# Editing a minibinder against ribosome-binding factor A

The target is ribosome-binding factor A from Chloroflexota.

Target sequence: MTIKAERVAELILNHLSQIFLMEARDPRLQGLTITDVQLDRELEHAQIYVNALGEDDRADDVIEALEHAQGYLRSELASRLRLRRMPLLHFHWDFSLARAMQMEELLDSIKENESLGSAGSDKQVDQGGKDEELHD

Starting binder: MSEAARRLAELYRRLGGIVVGIVVVRDEDGVWYAEMRSAGSPPEASPLLAFVEYDPALGPDSADLYEPLISDEDAAELRDLAVEAIEEAIQ

Here is the predicted structure of the unmutated complex.
Amino acid sequence: MTIKAERVAELILNHLSQIFLMEARDPRLQGLTITDVQLDRELEHAQIYVNALGEDDRADDVIEALEHAQGYLRSELASRLRLRRMPLLHFHWDFSLARAMQMEELLDSIKENESLGSAGSDKQVDQGGKDEELHD
Amino acid sequence: MSEAARRLAELYRRLGGIVVGIVVVRDEDGVWYAEMRSAGSPPEASPLLAFVEYDPALGPDSADLYEPLISDEDAAELRDLAVEAIEEAIQ
């Protein structure tokens, strides 16, 4: 990412964060933190990463709300940043905090059972129809 | 901080109402940036409020201001001071 793209991404992060604080009438958008903004070199696409600390189960609902509001958010950013062309906004949930905490626990752990914590495979129980679901 | 950078920070404070520090940096391609960051922290780590991009090889018309809240007339004065601050840093 170029210095220009980094600086525009930093401006986007700051202003979008303010918009979230001031426009949070949608409860799905409350408590959000923007953790990163990555902008391509041509300033055409912004990848926006969000999290709500300790609430990763909100990810699907939050991303759906952000995508529904994308046009509004883009318009608000455009009026605040005065860019000639506003990048398209792409919203992602940031799972990296949970991953970093898991990595720290693994590095601190001596016990073998914690490194084997997912030893059981998922049991797949499809509906039992008269059909052989697998006649292959 | 250079004299032009000090004048830039004061102009931004007058127009934007926020005390800023000025950080001047250059990228690998020879393009320069004058960044206006909120004061009270190490300037390099403080939130970015605005910046000017300037390529001296293309002349002063290449200067571009990324500032969201200030009128176009006042933006020109900010841009010109940022170019002066960058040129003082080049010396």

Every structure and binding outcome here is a computed prediction, not a laboratory measurement.

(1) The binder containing L48F is predicted to hold the target far more loosely, so the starting design remains the current lead. Binder L48 sits in a loop, resting against R7, E10 and L11 on a target helix and making a backbone hydrogen bond to target N14. With phenylalanine, no reliable binding pose emerges. The large, flat ring may fit this surface less well than leucine does.

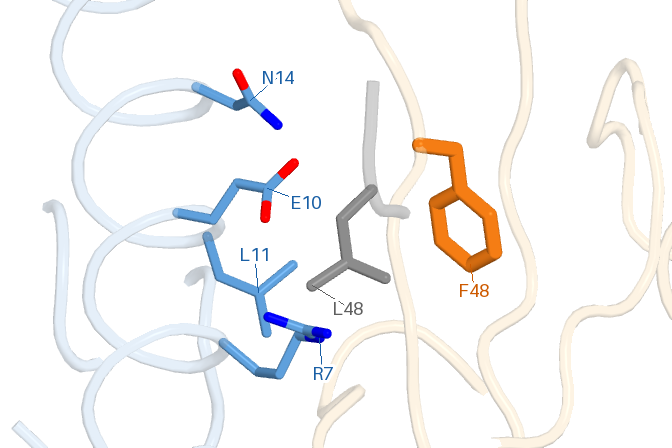
L48F laid onto the earlier design's pose, with the old side chain gray, the new one orange, and target R7, E10, L11 and N14 blue. Dashes in these pictures mark polar contacts in a single prediction; a bond that most other predictions lack is treated as absent in the text.

(2) Upon D64E and E67A, the complex is predicted to form more readily, and this design becomes the current lead. On the binder's fourth strand, the longer E64 keeps the salt bridge to target R84 and adds one to target K4. In the following loop, E67 only grazes target L81 and R82, whereas A67 forms a backbone-to-backbone hydrogen bond with R82. Binder L69 gains a similar bond to target R80, while binder P68 eases away from R80 and L81. Either edit, or both, could account for the gain.

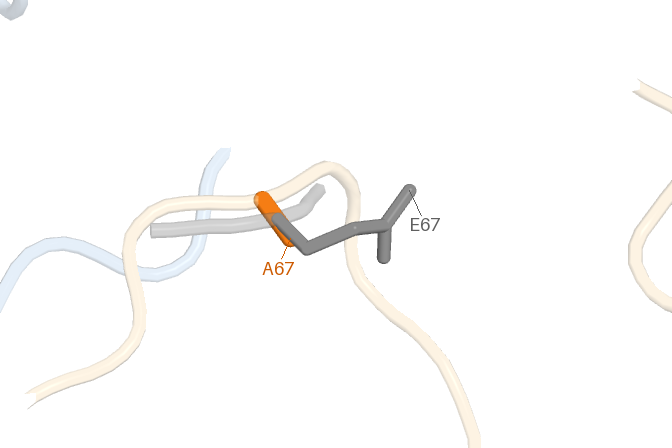
The binder's E67A edit, with no target residue near enough to be drawn.

(3) The variant with R37S and L69V is predicted to roughly preserve affinity, and neither edit is kept. On the binder's second strand, R37 forms a salt bridge with target E10 but also lies near the positive charge of target R7. Serine loses both interactions. In the binder's loop, valine keeps the backbone bond to target R80 and shifts the packing from target S79, L81 and R82 to R80 and L81. The edits could each be neutral, or they could cancel.

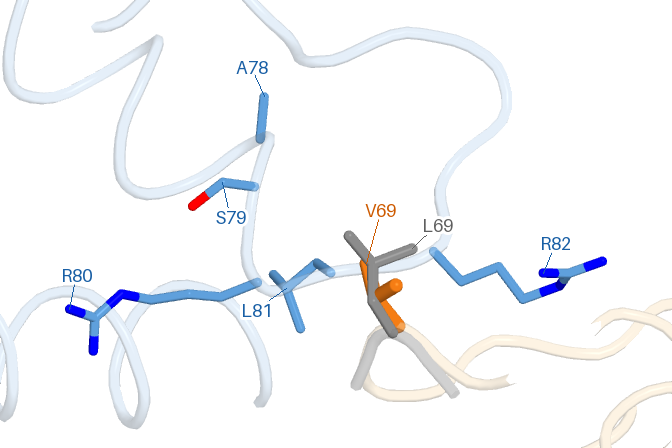
L69V beside target A78, S79, R80, L81 and R82.

(4) With A67L, predicted binding is greatly diminished, and alanine stays. Binder A67 pairs its backbone with that of target R82, but the leucine variant cannot be placed on the target with confidence. A bulkier side chain may keep the two backbones from approaching closely.

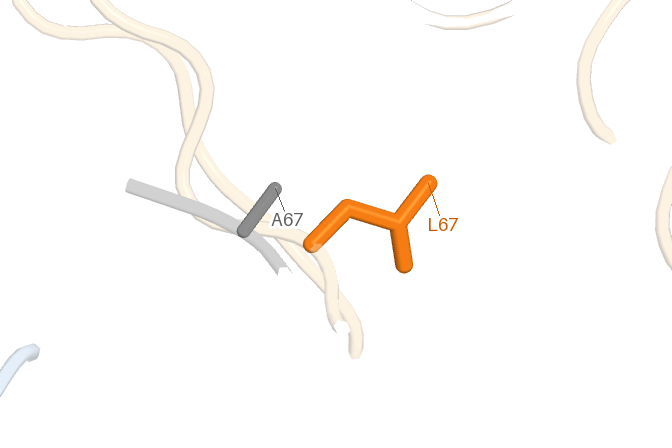
The binder's A67L edit, with no target residue near enough to be drawn.

(5) The sequence containing L69V alone is predicted to bind more tightly and becomes the current lead. Valine again keeps the backbone bond to target R80 and settles against R80 and L81, giving up leucine's contacts with S79 and R82. A compact, branched side chain seems to suit this spot, where a target helix ends. The result also suggests that R37S offsets the benefit in trial 3.

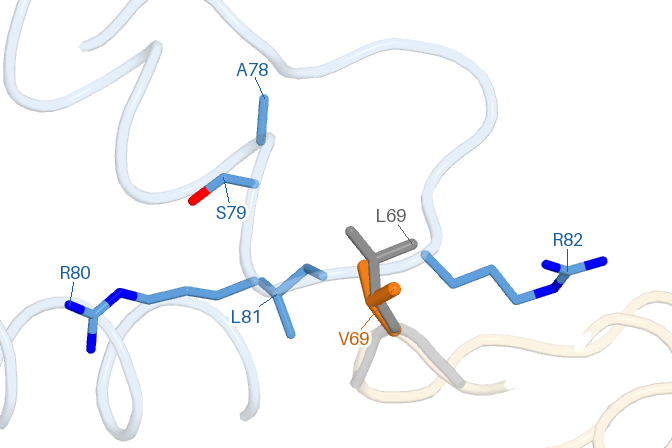
L69V with target residues A78 through R82.

(6) Upon Y66F, the complex is expected to form about as readily, and the current lead is unchanged. Y66, on the binder's fourth strand, lies against target K4, V8 and L83 and hydrogen-bonds to K4. Phenylalanine loses that bond but retains the packing, which suggests that the hydroxyl adds little here.

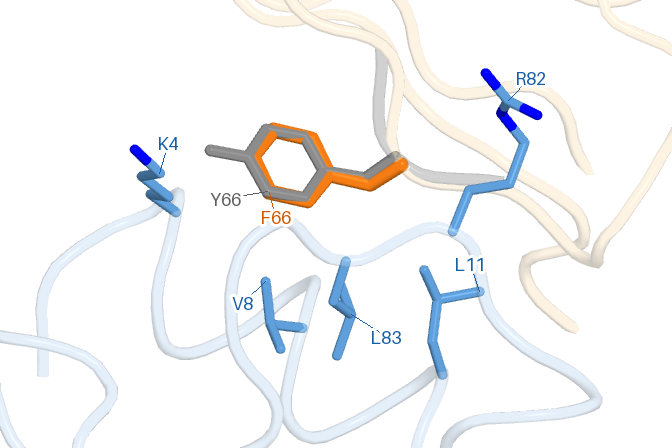
Y66F among target K4, V8, L11, R82 and L83.

(7) The variant with I18E, G21A and Y66F is predicted to enhance affinity, and all three edits enter the current lead. Binder positions 18, in a loop, and 21, on the first strand, make no lasting target contact before or after. F66 packs as in trial 6, and binder L48 gains a backbone hydrogen bond to target E10. Contacts at the edited positions do not explain the improvement. Replacing a flexible glycine might steady the fold, but no single edit can be credited.

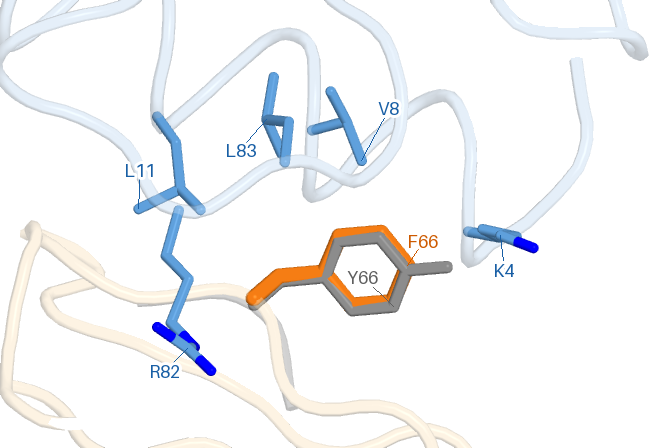
The Y66F edit, shown with target K4, V8, L11, R82 and L83.

(8) With P47T, modelled binding is essentially preserved, and the edit is not carried forward. Proline and threonine both only brush target E10 and N14. This binder loop position appears to contribute little directly, even though it adjoins L48.

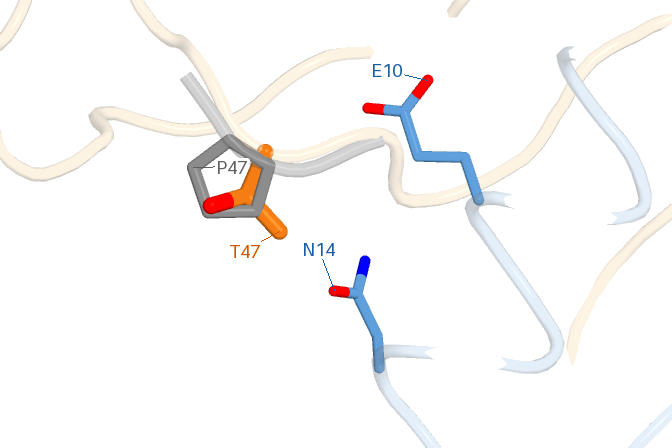
P47T near target E10 and N14.

(9) The sequence containing E53Y is predicted to bind much more loosely and is set aside. E53, on the binder's third strand, lies against target K4 and forms a salt bridge with it. Tyrosine makes only glancing contact with that lysine. Its uncharged ring apparently cannot replace a well-placed negative charge.

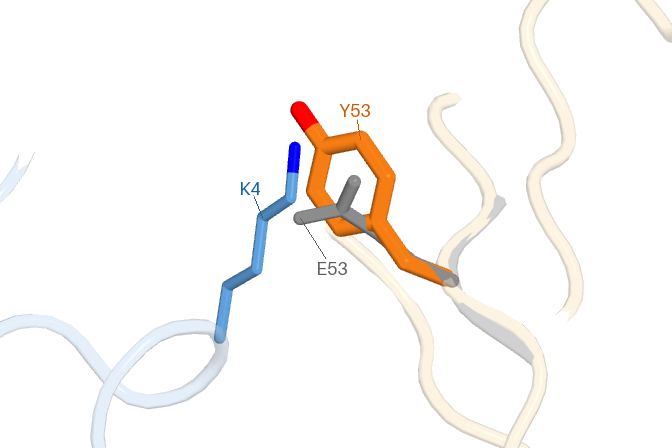
E53Y beside target K4, with the old binder laid onto the new pose.

(10) Upon Y33M, L48R and P68E, the complex is predicted to form far less readily, so none is kept. On the binder's second strand, Y33 covers target I3 and K4, while methionine reaches only I3. R48 loses leucine's hold on target R7, E10 and L11, and binder L49 takes over that patch. E68 rests on target H15, which proline only skims. Arginine is plausibly a poor match beside positive R7 and nonpolar L11, though the three effects cannot be separated.

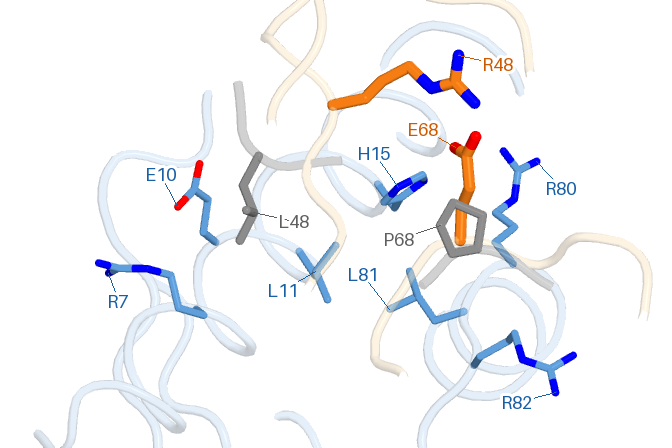
P68E and L48R with target R7, E10, L11, H15, R80, L81 and R82.

(11) L48F, now made on the current lead, is predicted to lower affinity sharply, and leucine stays. The ring finds no stable contact, giving up the packing on target R7, E10 and L11 and the backbone bond to E10. Elsewhere, binder F51 picks up contact with target K4, while binder E64 loses its salt bridge to that lysine. The edits adopted since trial 1 do not make phenylalanine a workable substitute.

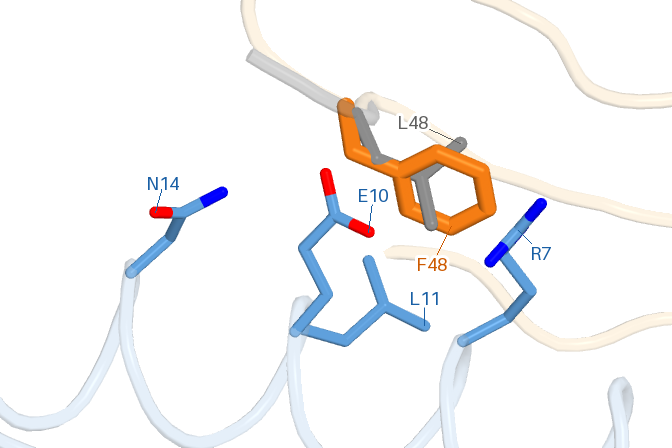
L48F with target R7, E10, L11 and N14.

(12) With L48F, F51V and A67L, predicted binding is greatly diminished, and the current lead stands. Binder F51, on the third strand, normally lies across target R7, V8 and L11, which valine would probably cover less fully. However, the variant yields no trustworthy pose to inspect. Since L48F and A67L are each damaging alone, this trial says little about F51V itself.

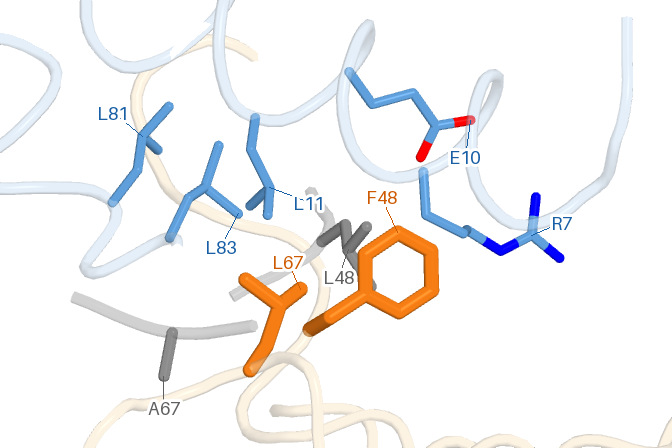
L48F and A67L with target R7, E10, L11, L81 and L83.

(13) The sequence containing R37S alone is predicted to bind more loosely, so arginine stays. Serine makes no sustained target contact, removing both the salt bridge to target E10 and the like-charge approach to target R7. The attraction seems to outweigh the repulsion, which fits the idea that R37S and L69V cancel in trial 3.

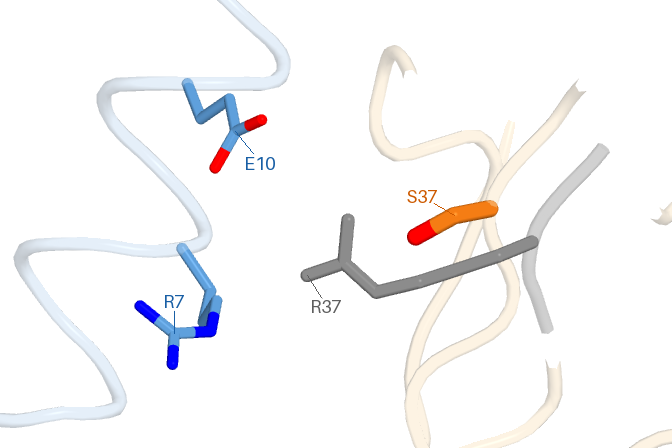
R37S with target R7 and E10.

(14) Upon Y33F and L48A, the complex is expected to form far less readily, and both edits are dropped. F33 retains tyrosine's packing on target I3 and K4. A48 keeps the backbone bond to target E10 but loses the packing on R7, E10 and L11, while binder E64 gains packing against target R84. The missing leucine side chain is the likelier cause, although neither edit is tested alone.

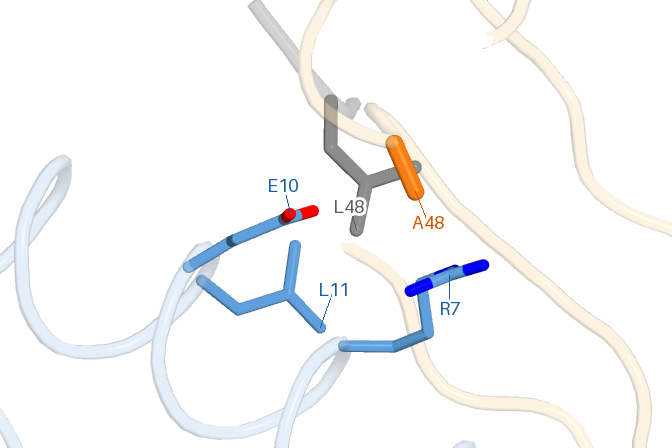
L48A with target R7, E10 and L11.

(15) The F51E variant is predicted to have far lower affinity and is not kept. Binder F51 covers target R7, V8 and L11, whereas the glutamate variant has no dependable bound arrangement. An acid might look like a partner for R7, but V8 and L11 are nonpolar. Removing the ring and burying a charge against them is probably costly.

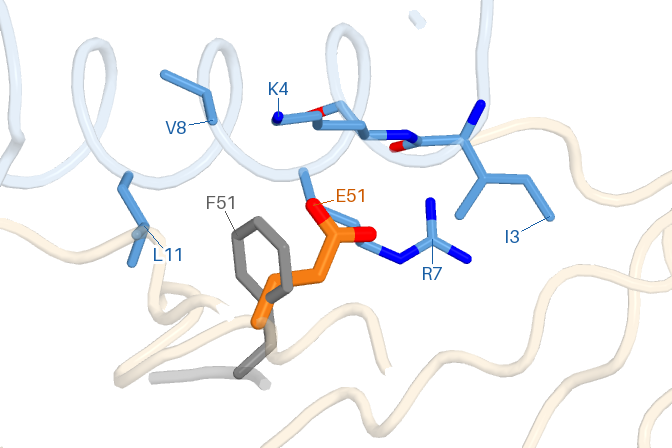
F51E laid onto the earlier design's pose, with target I3, K4, R7, V8 and L11.

(16) With R26L, L48Y and P68E, computed binding is greatly diminished, leaving the current lead in place. Binder position 26, on the first strand, only grazes target I3 with either residue. Y48 still meets target R7 and E10 but loses the L11 contact and the backbone bond, and binder R37 loses its salt bridge to E10. E68 gains packing and a hydrogen bond with target H15, which does not rescue the design. A poorly fitting ring at 48 would echo L48F, but the other edits may contribute.

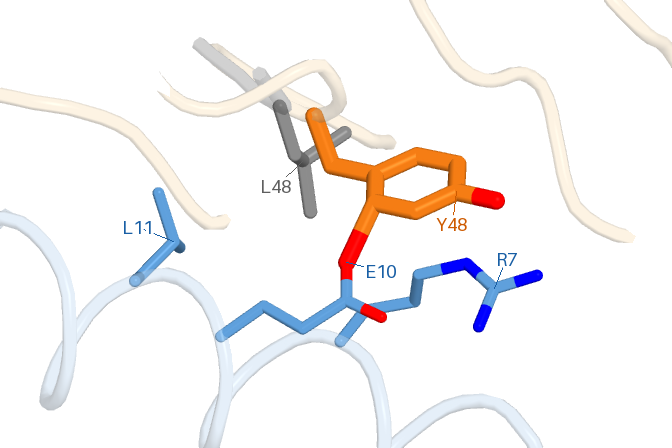
L48Y with target R7, E10 and L11.

(17) The sequence containing L48F, E64Q and I70A is predicted to bind far more loosely and is set aside. Here F48 does lie against target R7, E10 and L11, with its backbone bond going to N14 instead of E10. Neutral Q64 loses the salt bridges to target K4 and R84, and A70 loses the backbone bond that loop residue I70 makes to target R82. Binder R37 also parts from target R7 and E10, and binder A67 loses its bond to R82. New contacts from binder Y33 to target R7, and from binder L49 to target N14 and H15, do not compensate. The losses are too widespread to assign to one edit.

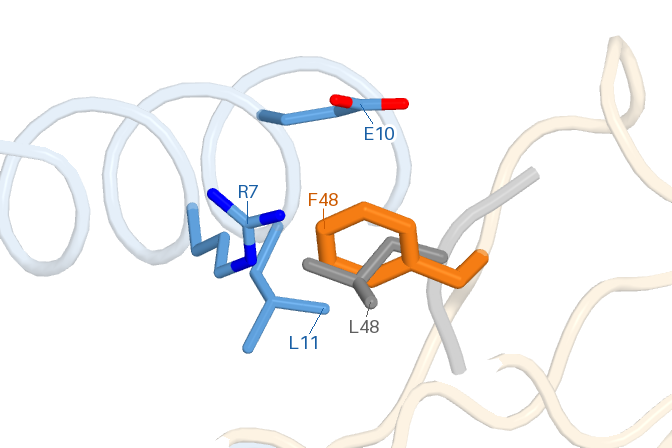
L48F with target R7, E10 and L11.

The best design overall comes from trial 7 and carries I18E, G21A, D64E, Y66F, E67A and L69V. It is predicted to bind far better than the starting design, with a confidently modelled interface.

Final binder: MSEAARRLAELYRRLGGEVVAIVVVRDEDGVWYAEMRSAGSPPEASPLLAFVEYDPALGPDSAELFAPVISDEDAAELRDLAVEAIEEAIQ

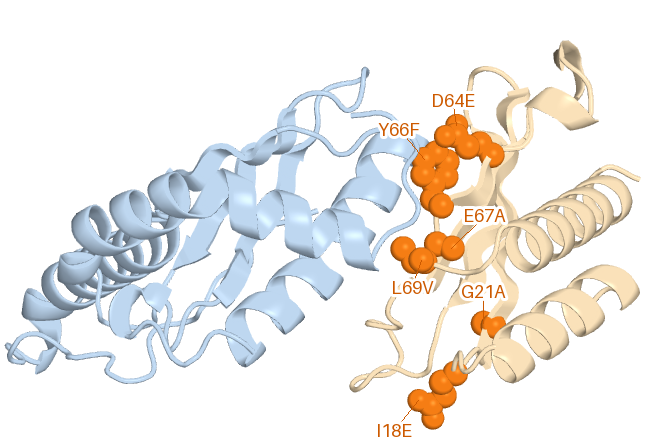
The whole final complex, with the target pale blue, the binder pale orange, and side chains that differ from the start as orange spheres.

The predictions favor a binder that lays well-fitted nonpolar side chains on the target helix bearing K4, R7, V8 and L11. That means leucine at binder position 48, phenylalanine at 51, and phenylalanine or tyrosine at 66, with binder Y33 and D27 covering target I3. Around this core, they favor complementary charges: binder E53 for target K4, E64 for K4 and R84, and R37 for E10. Binder E35 and D72 also pair with target R7 and R82 respectively, though neither is tested by an edit.

Along target R80 to R82, the predictions favor backbone hydrogen bonds from a binder loop with small alanine at 67, compact valine at 69 and isoleucine retained at 70. The clearest things to avoid are phenylalanine at 48, an acid at 51, leucine at 67, and giving up the salt bridges at 37 or 53. Every design that replaces L48, alone or alongside other edits, is predicted to bind far more weakly.